Substitutions in a nanobody directed at UniProt C3NG28

The nanobody covers a surface of the target, UniProt C3NG28, formed mainly by helices and their adjoining loops, where aliphatic side chains lie among polar and charged ones. All structures and binding outcomes described here are predicted by computation, and none comes from an experiment.

Target sequence: MLIIIRPSGEIALKSPRSRRNFEHTLANNIRSVIKEGKIWRSQGVLFLEVNDNNKNIEELSKVFGIASFSPVMSIKSYNNNLEDIINKAKEVFAEIVKGKIFSVRAKRIGSHNFTSLDVQRKVGEALYPFSRGVNLENPEVEVFIEIRNDVAYFYYKIIKGPRGLPVGVAGKTVVLFSGGIDSPVATWMMMKRGSIPVILNFNLGGSVHRKFVLEELSVLRKWSGGHKLKLFIVNGTDVLIKLSQIEKRNRVVMLKRVMYKVAERLCDKANAKSITTGESLSQVSSQTMTNLYVTEYGIKYPIFRPLIGFDKEEIVELARKIGTYEYSIKLPEYCAISTKARTSVELDEVLKDEENLNIDYEKVLENSEVIEI

Starting nanobody sequence: EVQLVESGGGLVKPGGSLRLSCAASGFTFSRYHAAWFRQAPGKEREFVSDIWTTGDTHYADSVKGRFTISRDNAKNSLYLQMNSLRAEDTAVYYCARWGRYIQELMDIWGQGTLVTVSS

Predicted complex (target, then binder):
């Protein structure tokens, strides 16, 4: 089975050098996901030759950088012979248009002795006797002919891809991954922009928490374009013990500051240039404008919050689409940053508490469990 | 009234064993994580071990392989089995309750029981 793969429109707008790099990365990602296929680039599209199965279609639908793809039939257009194209179109499309109102769409890449309109008109005339008629605005079925140099491609399915940029083109980001509903969605959104996520999890919920985080990452792994996901699990016990020494109202922001500071060290270790969180503005009291300012104060890497402007219901909708929601809702609520967190902090007080706690952030990271998914 | 009461402390020779108990009353023990801490003379109180409602256990590096934490929710009791005791294990041992939320961490403590490891 031959498939034509159309890169995201954003890739097509790049300079020629950047476009080649992004298309090459996309091809490599597809090759990593579709292990038994042949892939090559040609004049702004990718071609994939694979065995016909639904698994390959499903996997391809999760590769960022793909706008759409179509299974095709093909022939050589011998000496730019329009008659061969018309005859093949009848063979492929006669049953497809039978008893239906249809339209023909054609496009051409290269030099030919006919126009795209010539192809549309001639093929439409040849198919008309099988059909109930033509309607260019609202057909029941739309058939496509794409002529690229001396080869004509015939298809009637256009399967949507996830768009975005190929995972790997935008460098690494350390994701503070709690495993709740929001952090897997934030991870997915950063992969959609071509970033490779390095996952940092503070285990505050024990073996049950660890289990569902791993299940969520297994789901996200299907979206990673073949890139493995590196997970650093920090045992939260020592941090929680130290937090018990400070005022209750400061504990949630302090915990987040500890997470950000450990994430800084992981950025250094993993050669990542940003920290990503699933925080949205005002969703909970610890995420007010003031509290977010205090949380990130003095952190040397940019903090990306792809969900900062999202409503909770919008986040849930994305989590269901991605497939992580069902695992996120099973996380235990032990020792959590929970709805009982009442926080309104002062910067100077938090900084003084942090100094007094004197947490060794590098040691916290060194004691982490490391898993590759 | 909410209480944690430790027992089982005493004098023991190096290499010996001792079992500490902590009796919980006035609350539903099974809903809370529980922990042991210790404080040697002139030192800060330090974490020894905890056991979570899920059954997960954690140990300080200094006691791994020698100490075993357990709980009996039916008896509202927490235990610490201490084997291969060393002089540096000499301390007052405290039982503590973990709340389920960050605001409620280590909110209830026992009075402590003294363990002395000496020839």
């Amino acid at each position: 089975m031959l498939i034509i793969i159309r890169p995201s429109g954003e890739i097509a707008l790049k300079s020629p050098r950047s476009r080649r790099n992004f298309e090459h990365t996309l091809a490599n990602n597809i090759r990593s996901v579709i292990k038994e296929g042949k892939i090559w680039r040609s004049q702004g599209v990718l071609f994939l030759e694979v065995n016909d199965n639904n698994k390959n279609i499903e996997e391809l639908s999760k590769v960022f950088g793909i706008a759409s793809f179509s299974p095709v039939m093909s022939i050589k257009s011998y000496n730019n012979n329009l008659e061969d194209i018309i005859n093949k179109a009848k063979e492929v499309f006669a049953e497809i248009v039978k008893g239906k109102i249809f339209s023909v769409r054609a496009k051409r890449i290269g030099s030919h002795n006919f126009t795209s309109l010539d192809v549309q008109r001639k093929v439409g005339e040849a198919l008309y006797p099988f059909s109930r008629g033509v309607n260019l605005e609202n057909p029941e079925v739309e058939v496509f002919i794409e002529i690229r140099n001396d080869v004509a491609y015939f298809y009637y399915k256009i399967i949507k891809g996830p768009r975005g940029l190929p995972v790997g083109v935008a460098g690494k980001t350390v994701v503070l991954f709690s495993g709740g509903i929001d952090s897997p969605v934030a991870t997915w959104m950063m992969m959609k922009r071509g970033s490779i996520p390095v996952i940092l999890n503070f285990n505050l919920g024990g073996s049950v928490h660890r289990k569902f985080v791993l299940e969520e990452l297994s789901v996200l792994r299907k979206w990673s374009g073949g890139h493995k996901l590196k997970l650093f699990i920090v045992n939260g016990t020592d941090v929680l013990i130290k937090l018990s020494q400070i005022e209750k109202r400061n504990r949630v922001v302090m915990l987040k500051r500890v997470m950000y500071k450990v994430a800084e060290r992981l950025c250094d270790k993993a050669n990542a240039k940003s920290i990503t969180t699933g925080e949205s503005l005002s969703q909970v009291s610890s995420q007010t404008m003031t509290n977010l300012y205090v949380t990130e104060y003095g952190i040397k890497y940019p903090i990306f919050r792809p969900l900062i402007g999202f409503d909770k219901e919008e986040i849930v909708e994305l989590a269901r689409k991605i497939g992580t929601y069902e695992y996120s809702i099973k996380l235990p609520e032990y020792c959590a940053i929970s709805t009982k967190a009442r926080t309104s902090v002062e910067l100077d007080e938090v900084l003084k508490d942090e100094e007094n706690l004197n947490i060794d952030y590098e040691k916290v990271l060194e004691n982490s469990e490391v898993i590759e998914i | 009234e909410v209480q944690l009461v430790e027992s089982g402390g005493g004098l023991v020779k190096p290499g010996g064993s001792l079992r500490l108990s902590c009796a919980a009353s006035g609350f539903t023990f099974s809903r809370y994580h529980a922990a042991w801490f210790r404080q040697a003379p002139g030192k800060e109180r330090e974490f020894v071990s905890d056991i979570w409602t899920t059954g997960d256990t954690h140990y300080a590096d200094s006691v791994k392989g020698r100490f075993t934490i357990s709980r009996d929710n039916a008896k509202n009791s927490l235990y610490l089995q201490m084997n291969s005791l060393r002089a540096e294990d000499t301390a007052v041992y405290y039982c503590a309750r973990w709340g389920r939320y960050i605001q409620e961490l280590m909110d209830i403590w026992g009075q402590g029981t003294l363990v002395t490891v000496s020839s």

In the starting model, the binder's CDR2 lies along target residues Leu204 to Ser207, and its CDR1 meets target Tyr334. Framework residues Phe37 and Phe47 rest on target Ile241, while CDR3 spans the target's helical surface from Thr237 to Leu255 and its segment from Tyr334 to Ala341. Each variant is made from the running best, initially this design, and compared with it.

(1) H33F+L105V is strongly disfavored by the calculation, and the starting design remains the running best. Binder His33 in CDR1 originally lies against target Tyr334, and binder Leu105 in CDR3 against target Leu240 and Ser244. The variant cannot be placed reliably, so its contacts are unknown. Phenylalanine removes the ring's hydrogen-bonding atoms and valine shortens the aliphatic side chain, but this pair alone cannot show which loss matters.

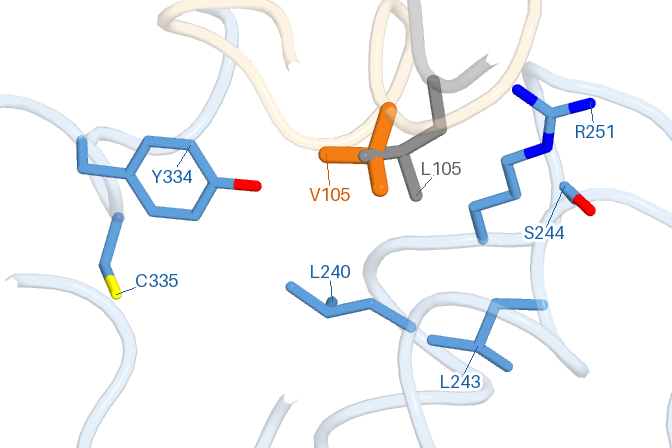
The L105V site with target Leu240, Leu243, Ser244 and Arg251, with the old side chain gray, the new one orange and target residues blue, as in all close-ups. Dashes in these pictures mark polar contacts in a single prediction; the text counts only contacts that most of the models share.

(2) With H33Y+W52Y, the modelled interaction gets slightly stronger, and both substitutions are carried forward. Binder Tyr33 keeps the contact with target Tyr334, adds Cys335 and forms a hydrogen bond to the Leu204 backbone. In CDR2, Tyr52 still covers target Gly205 and Gly206, exchanging the tryptophan's contact with Leu204 for a hydrogen bond to Thr237. Binder Ile102 also reaches target Leu240. Tyrosine plausibly suits this region because its ring can lie on exposed backbone while its hydroxyl finds a polar partner, although the gain cannot be assigned to either position.

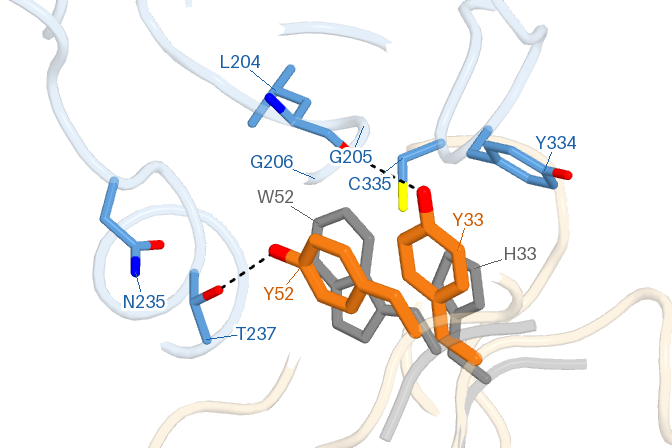
H33Y+W52Y beside target Leu204, Gly205, Gly206, Thr237, Tyr334 and Cys335.

(3) Y33F+Y52W is predicted to be severely damaging and is not kept. It removes the hydroxyls of the binder tyrosines that bond to target Leu204 and Thr237, and no dependable binding geometry emerges. The resulting sequence is simply the starting design with H33F. Since the start has a defined pose and trails the running best only slightly, the comparison implicates Phe33, suggesting that this position needs a ring with a polar group.

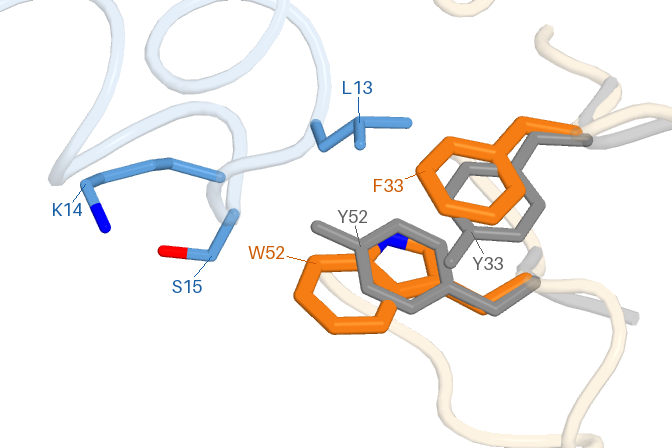
Y33F+Y52W with target Leu13, Lys14 and Ser15, the previous binder superimposed on the variant's pose.

(4) D50N+H58R leaves the modelled interaction essentially unchanged, and the running best stands. In CDR2, Asp50 only grazes target Thr237, and Asn50 has no persistent partner. Binder Arg58 retains the histidine's contact with target Thr237 and adds hydrogen bonds to Asn203, Asn235 and Thr237. The nanobody also shifts: its Tyr52 loses target Gly206 and the bond to Thr237, engaging Leu204 and Tyr334 instead. The new interactions may merely compensate for those given up.

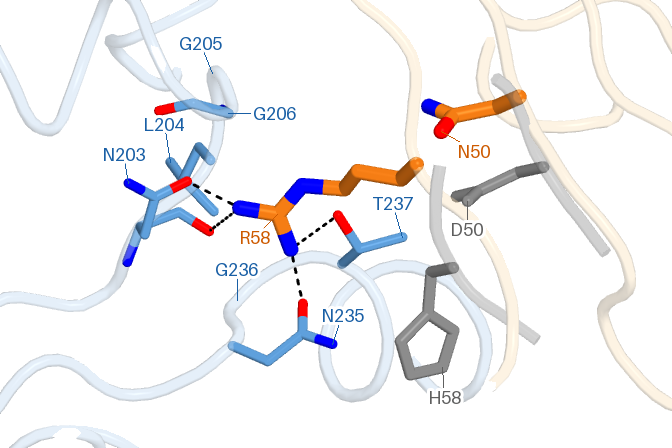
D50N+H58R near target Asn203, Leu204, Asn235 and Thr237.

(5) H58E makes the modelled interaction much weaker, so His58 stays. This binder histidine rests on target Thr237, whereas the glutamate variant has no trustworthy pose. One possible cause is repulsion, since the new carboxylate would sit near target Asp238 in a binder that still carries Asp50.

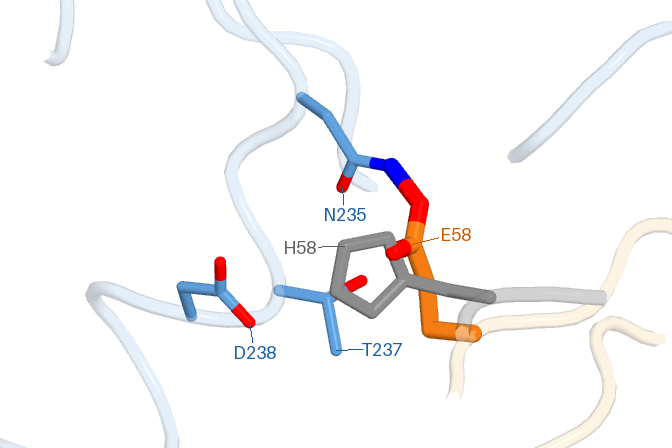
H58E alongside target Asn235, Thr237 and Asp238.

(6) Y52W+H58V is heavily disfavored by the calculation and is set aside. In the running best, both binder residues engage target Thr237, Tyr52 by a hydrogen bond and His58 by packing. The variant's placement is too uncertain to show what replaces them. Trp52 is compatible with a defined pose in the starting design, which casts some suspicion on the short, branched Val58, but its effect is not isolated.

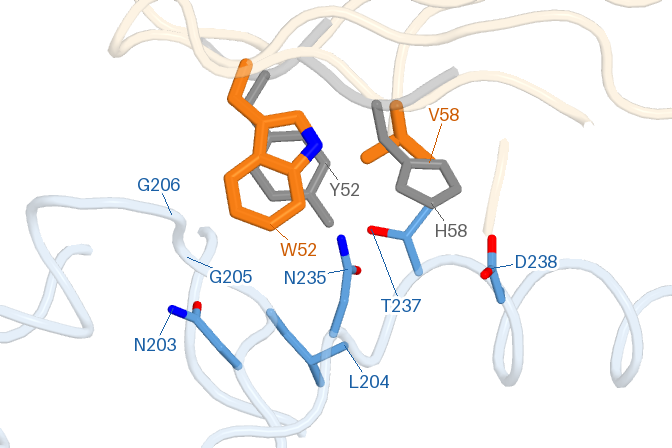
Y52W+H58V among target Gly205, Gly206, Asn235, Thr237 and Asp238.

(7) D50K+Q103E is predicted to be highly advantageous and becomes the running best. Where binder Asp50 scarcely reaches target Thr237, the longer Lys50 lies against it and forms a hydrogen bond. In CDR3, Gln103 contacts target Arg251, Ser338 and Ala341, while its replacement Glu103 lies against Lys248, Thr339 and Lys340, with hydrogen bonds to Thr339 and the backbone of Lys340 and Ala341. A carboxylate is a plausible match for backbone amides flanked by lysines. Binder Arg100 also gains a salt bridge to target Glu333 while losing its backbone bond to Cys335. Either substitution, or both, may account for the gain.

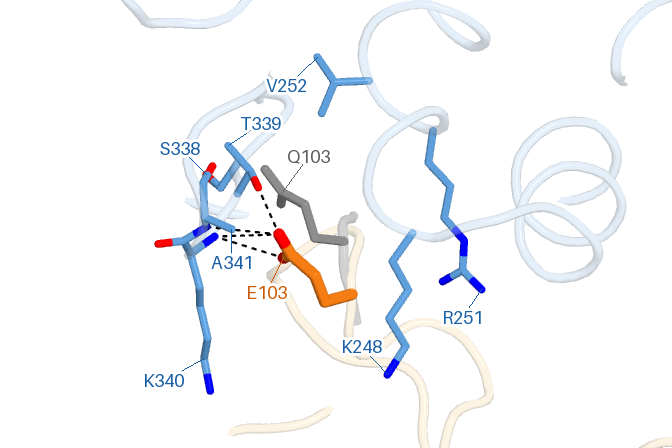
The Q103E site with target Lys248, Arg251 and Ser338 to Ala341.

(8) T54F is predicted to be tolerated, without appreciable benefit, and is not adopted. Binder Thr54 in CDR2 brushes target Val208, and the larger phenylalanine makes fuller contact. Elsewhere, binder Tyr32 gains target Tyr334, but binder Phe37 loses target Ile241 and binder Glu103 no longer lies against target Lys340. The added hydrophobic contact appears either to be worth little or to be offset by these losses.

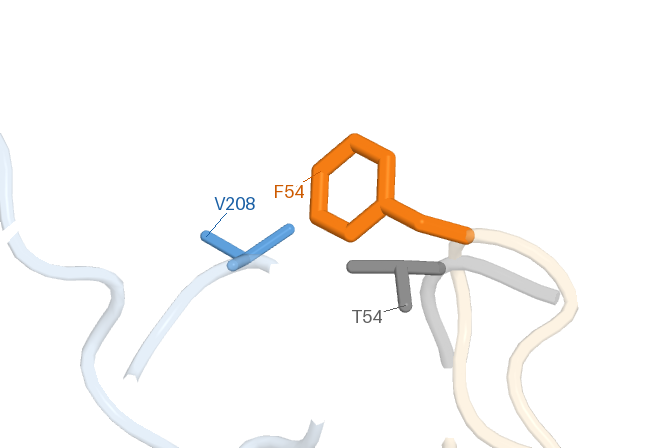
T54F next to target Val208.

(9) After E104S, the modelled interaction is about as strong as before, and the running best is retained. Binder Glu104 in CDR3 forms a salt bridge with target Lys340, whereas serine only skims Lys248 and Arg251. Binder Leu105 picks up target Ile241, and binder Phe47 and Trp98 lose target Thr237. The glutamate's salt bridge seems to contribute little on balance, as is common for ion pairs that compete with water.

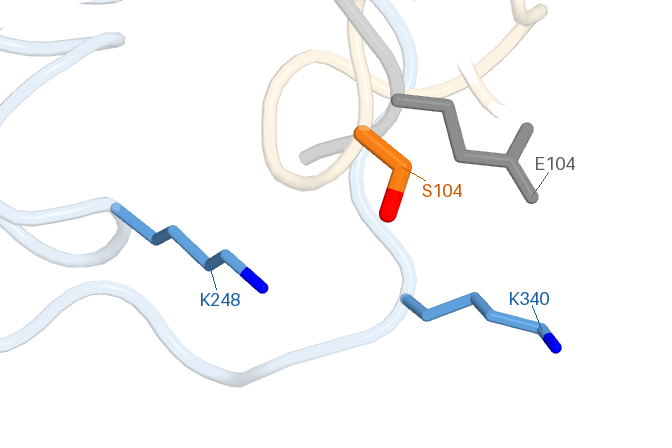
E104S with target Lys248 and Lys340.

(10) K50Q weakens the modelled interaction, and Lys50 is kept. Binder Gln50 still forms a hydrogen bond with target Thr237 but no longer packs against it. In CDR3, Tyr101 and Glu103 also lose packing with target Ser338 and Lys340, respectively. This single substitution suggests that lysine offers more than a hydrogen bond, perhaps through its longer aliphatic stem or its positive charge.

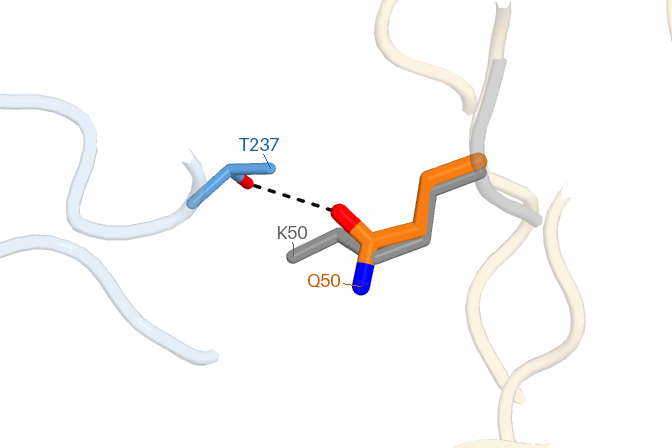
K50Q beside target Thr237.

(11) E104D is slightly favored by the calculation and joins the running best. Binder Asp104 preserves the salt bridge to target Lys340 and adds one to Lys248. Binder Tyr33 gains target Gly205 and binder Leu105 gains target Leu243, although the backbone of binder Ile102 loses its bond to target Arg251. Given that serine and glutamate fare alike here, the small benefit probably comes from placing the charge where both lysines can reach it.

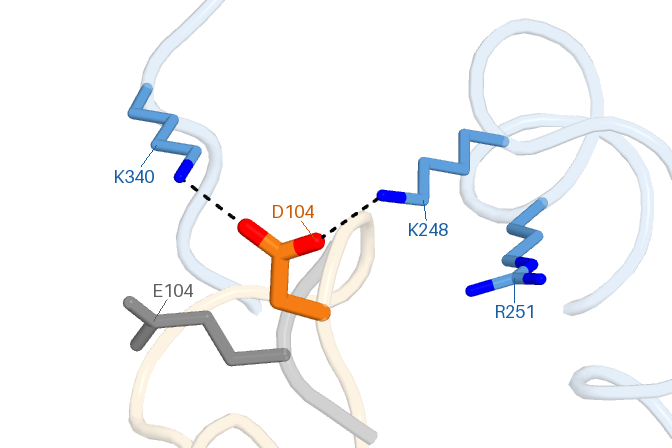
E104D with target Lys248, Arg251 and Lys340.

(12) Y32L+H58T is predicted to be very damaging, leaving the running best as it is. Binder Tyr32 in CDR1 has only a marginal contact with target Tyr334, and Leu32 has no lasting one. Binder His58 lies on target Thr237 and bonds to Asp238, whereas Thr58 does neither and just grazes Gly206. The nanobody moves, and its Tyr33 loses target Gly205 and the backbone bond to Tyr334. The contacts, together with variants 5 and 6, point toward position 58, though Tyr32 could also help to shape CDR1.

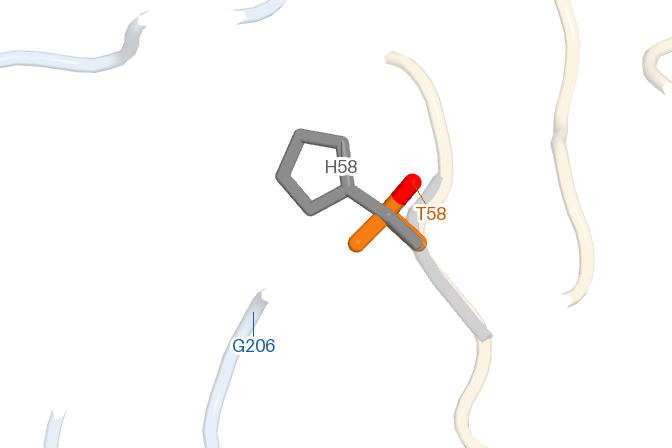
The H58T site with target Gly206, the previous binder superimposed on the variant's pose.

(13) With W98V+L105H, the modelled interaction gets far weaker, and neither substitution is kept. Binder Trp98 bridges target Thr237, Leu240, Ile241 and Tyr334, of which valine reaches only Tyr334. Binder Leu105 fits against target Leu240, Leu243, Ser244 and Arg251, of which histidine retains only Leu240. New backbone bonds from binder Arg100 to target Cys335 and Ala336 do not make up the difference. The likely cost is reduced nonpolar coverage of the helix, with each substitution's share unresolved.

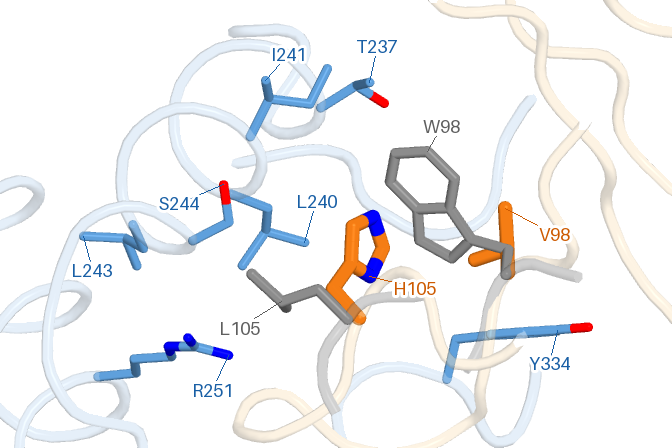
W98V+L105H with target Thr237, Leu240, Ile241, Leu243, Ser244, Arg251 and Tyr334.

(14) Y33T+I102Y is sharply disfavored by the calculation and is discarded. In the running best, Tyr33 contacts target Gly205 and Tyr334, while binder Ile102 nestles among target Arg251, Val252, Leu255 and Ile337 and pairs its backbone with that of Ser338. The variant yields no credible pose, so new contacts cannot explain the result. Threonine may be too small to replace the ring, or tyrosine too bulky for the isoleucine's site.

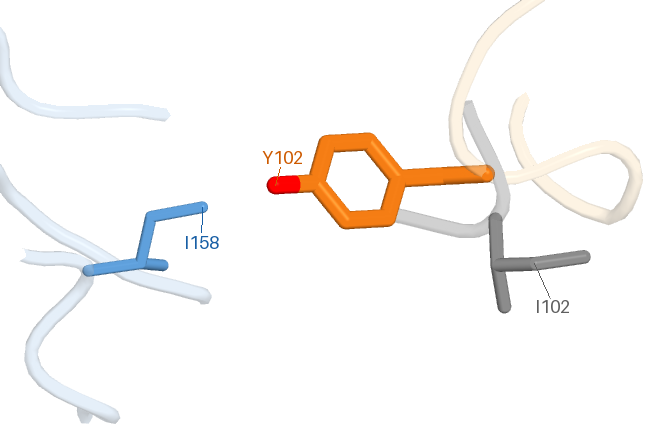
The I102Y site with target Ile158, the previous binder superimposed on the variant's pose.

The best design overall is variant 11, which carries H33Y+D50K+W52Y+Q103E+E104D relative to the start. Its modelled interaction is much stronger than that of the starting design, and its interface is predicted with confidence.

Final nanobody sequence: EVQLVESGGGLVKPGGSLRLSCAASGFTFSRYYAAWFRQAPGKEREFVSKIYTTGDTHYADSVKGRFTISRDNAKNSLYLQMNSLRAEDTAVYYCARWGRYIEDLMDIWGQGTLVTVSS

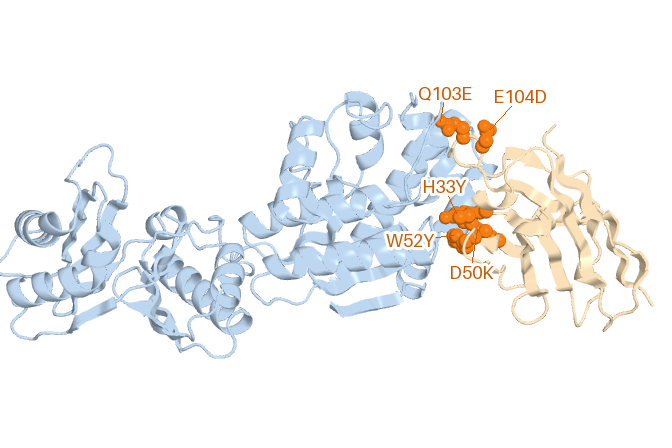
The whole final complex, with the target pale blue, the binder pale orange and the side chains that differ from the start as orange spheres.

The predictions favor a binder whose CDR3 covers the target's helical surface with nonpolar side chains: a large aromatic at 98 over target Leu240 and Ile241, leucine at 105 beside target Leu243, and isoleucine at 102 against target Val252 and Leu255. Framework Phe47 extends this coverage. At the charged border, they favor binder Glu103 and, by a small margin, Asp104 near target Lys248 and Lys340, with binder Arg100 facing target Glu333 and binder Tyr101 lying along the adjoining loop.

Around target Gly205, Gly206 and Thr237, the preferred binder residues combine packing with hydrogen bonding: tyrosines at 33 and 52, lysine at 50 and histidine at 58. Binder Asp56 bonds to target Ser207 but is not varied, and extra bulk at binder position 54 brings no predicted gain. The calculations argue most directly against phenylalanine at 33, glutamate at 58 and glutamine in place of Lys50. On the less direct evidence of paired substitutions, they also discourage small side chains at 33, 58 and 98, tyrosine at 102, and valine or histidine at 105.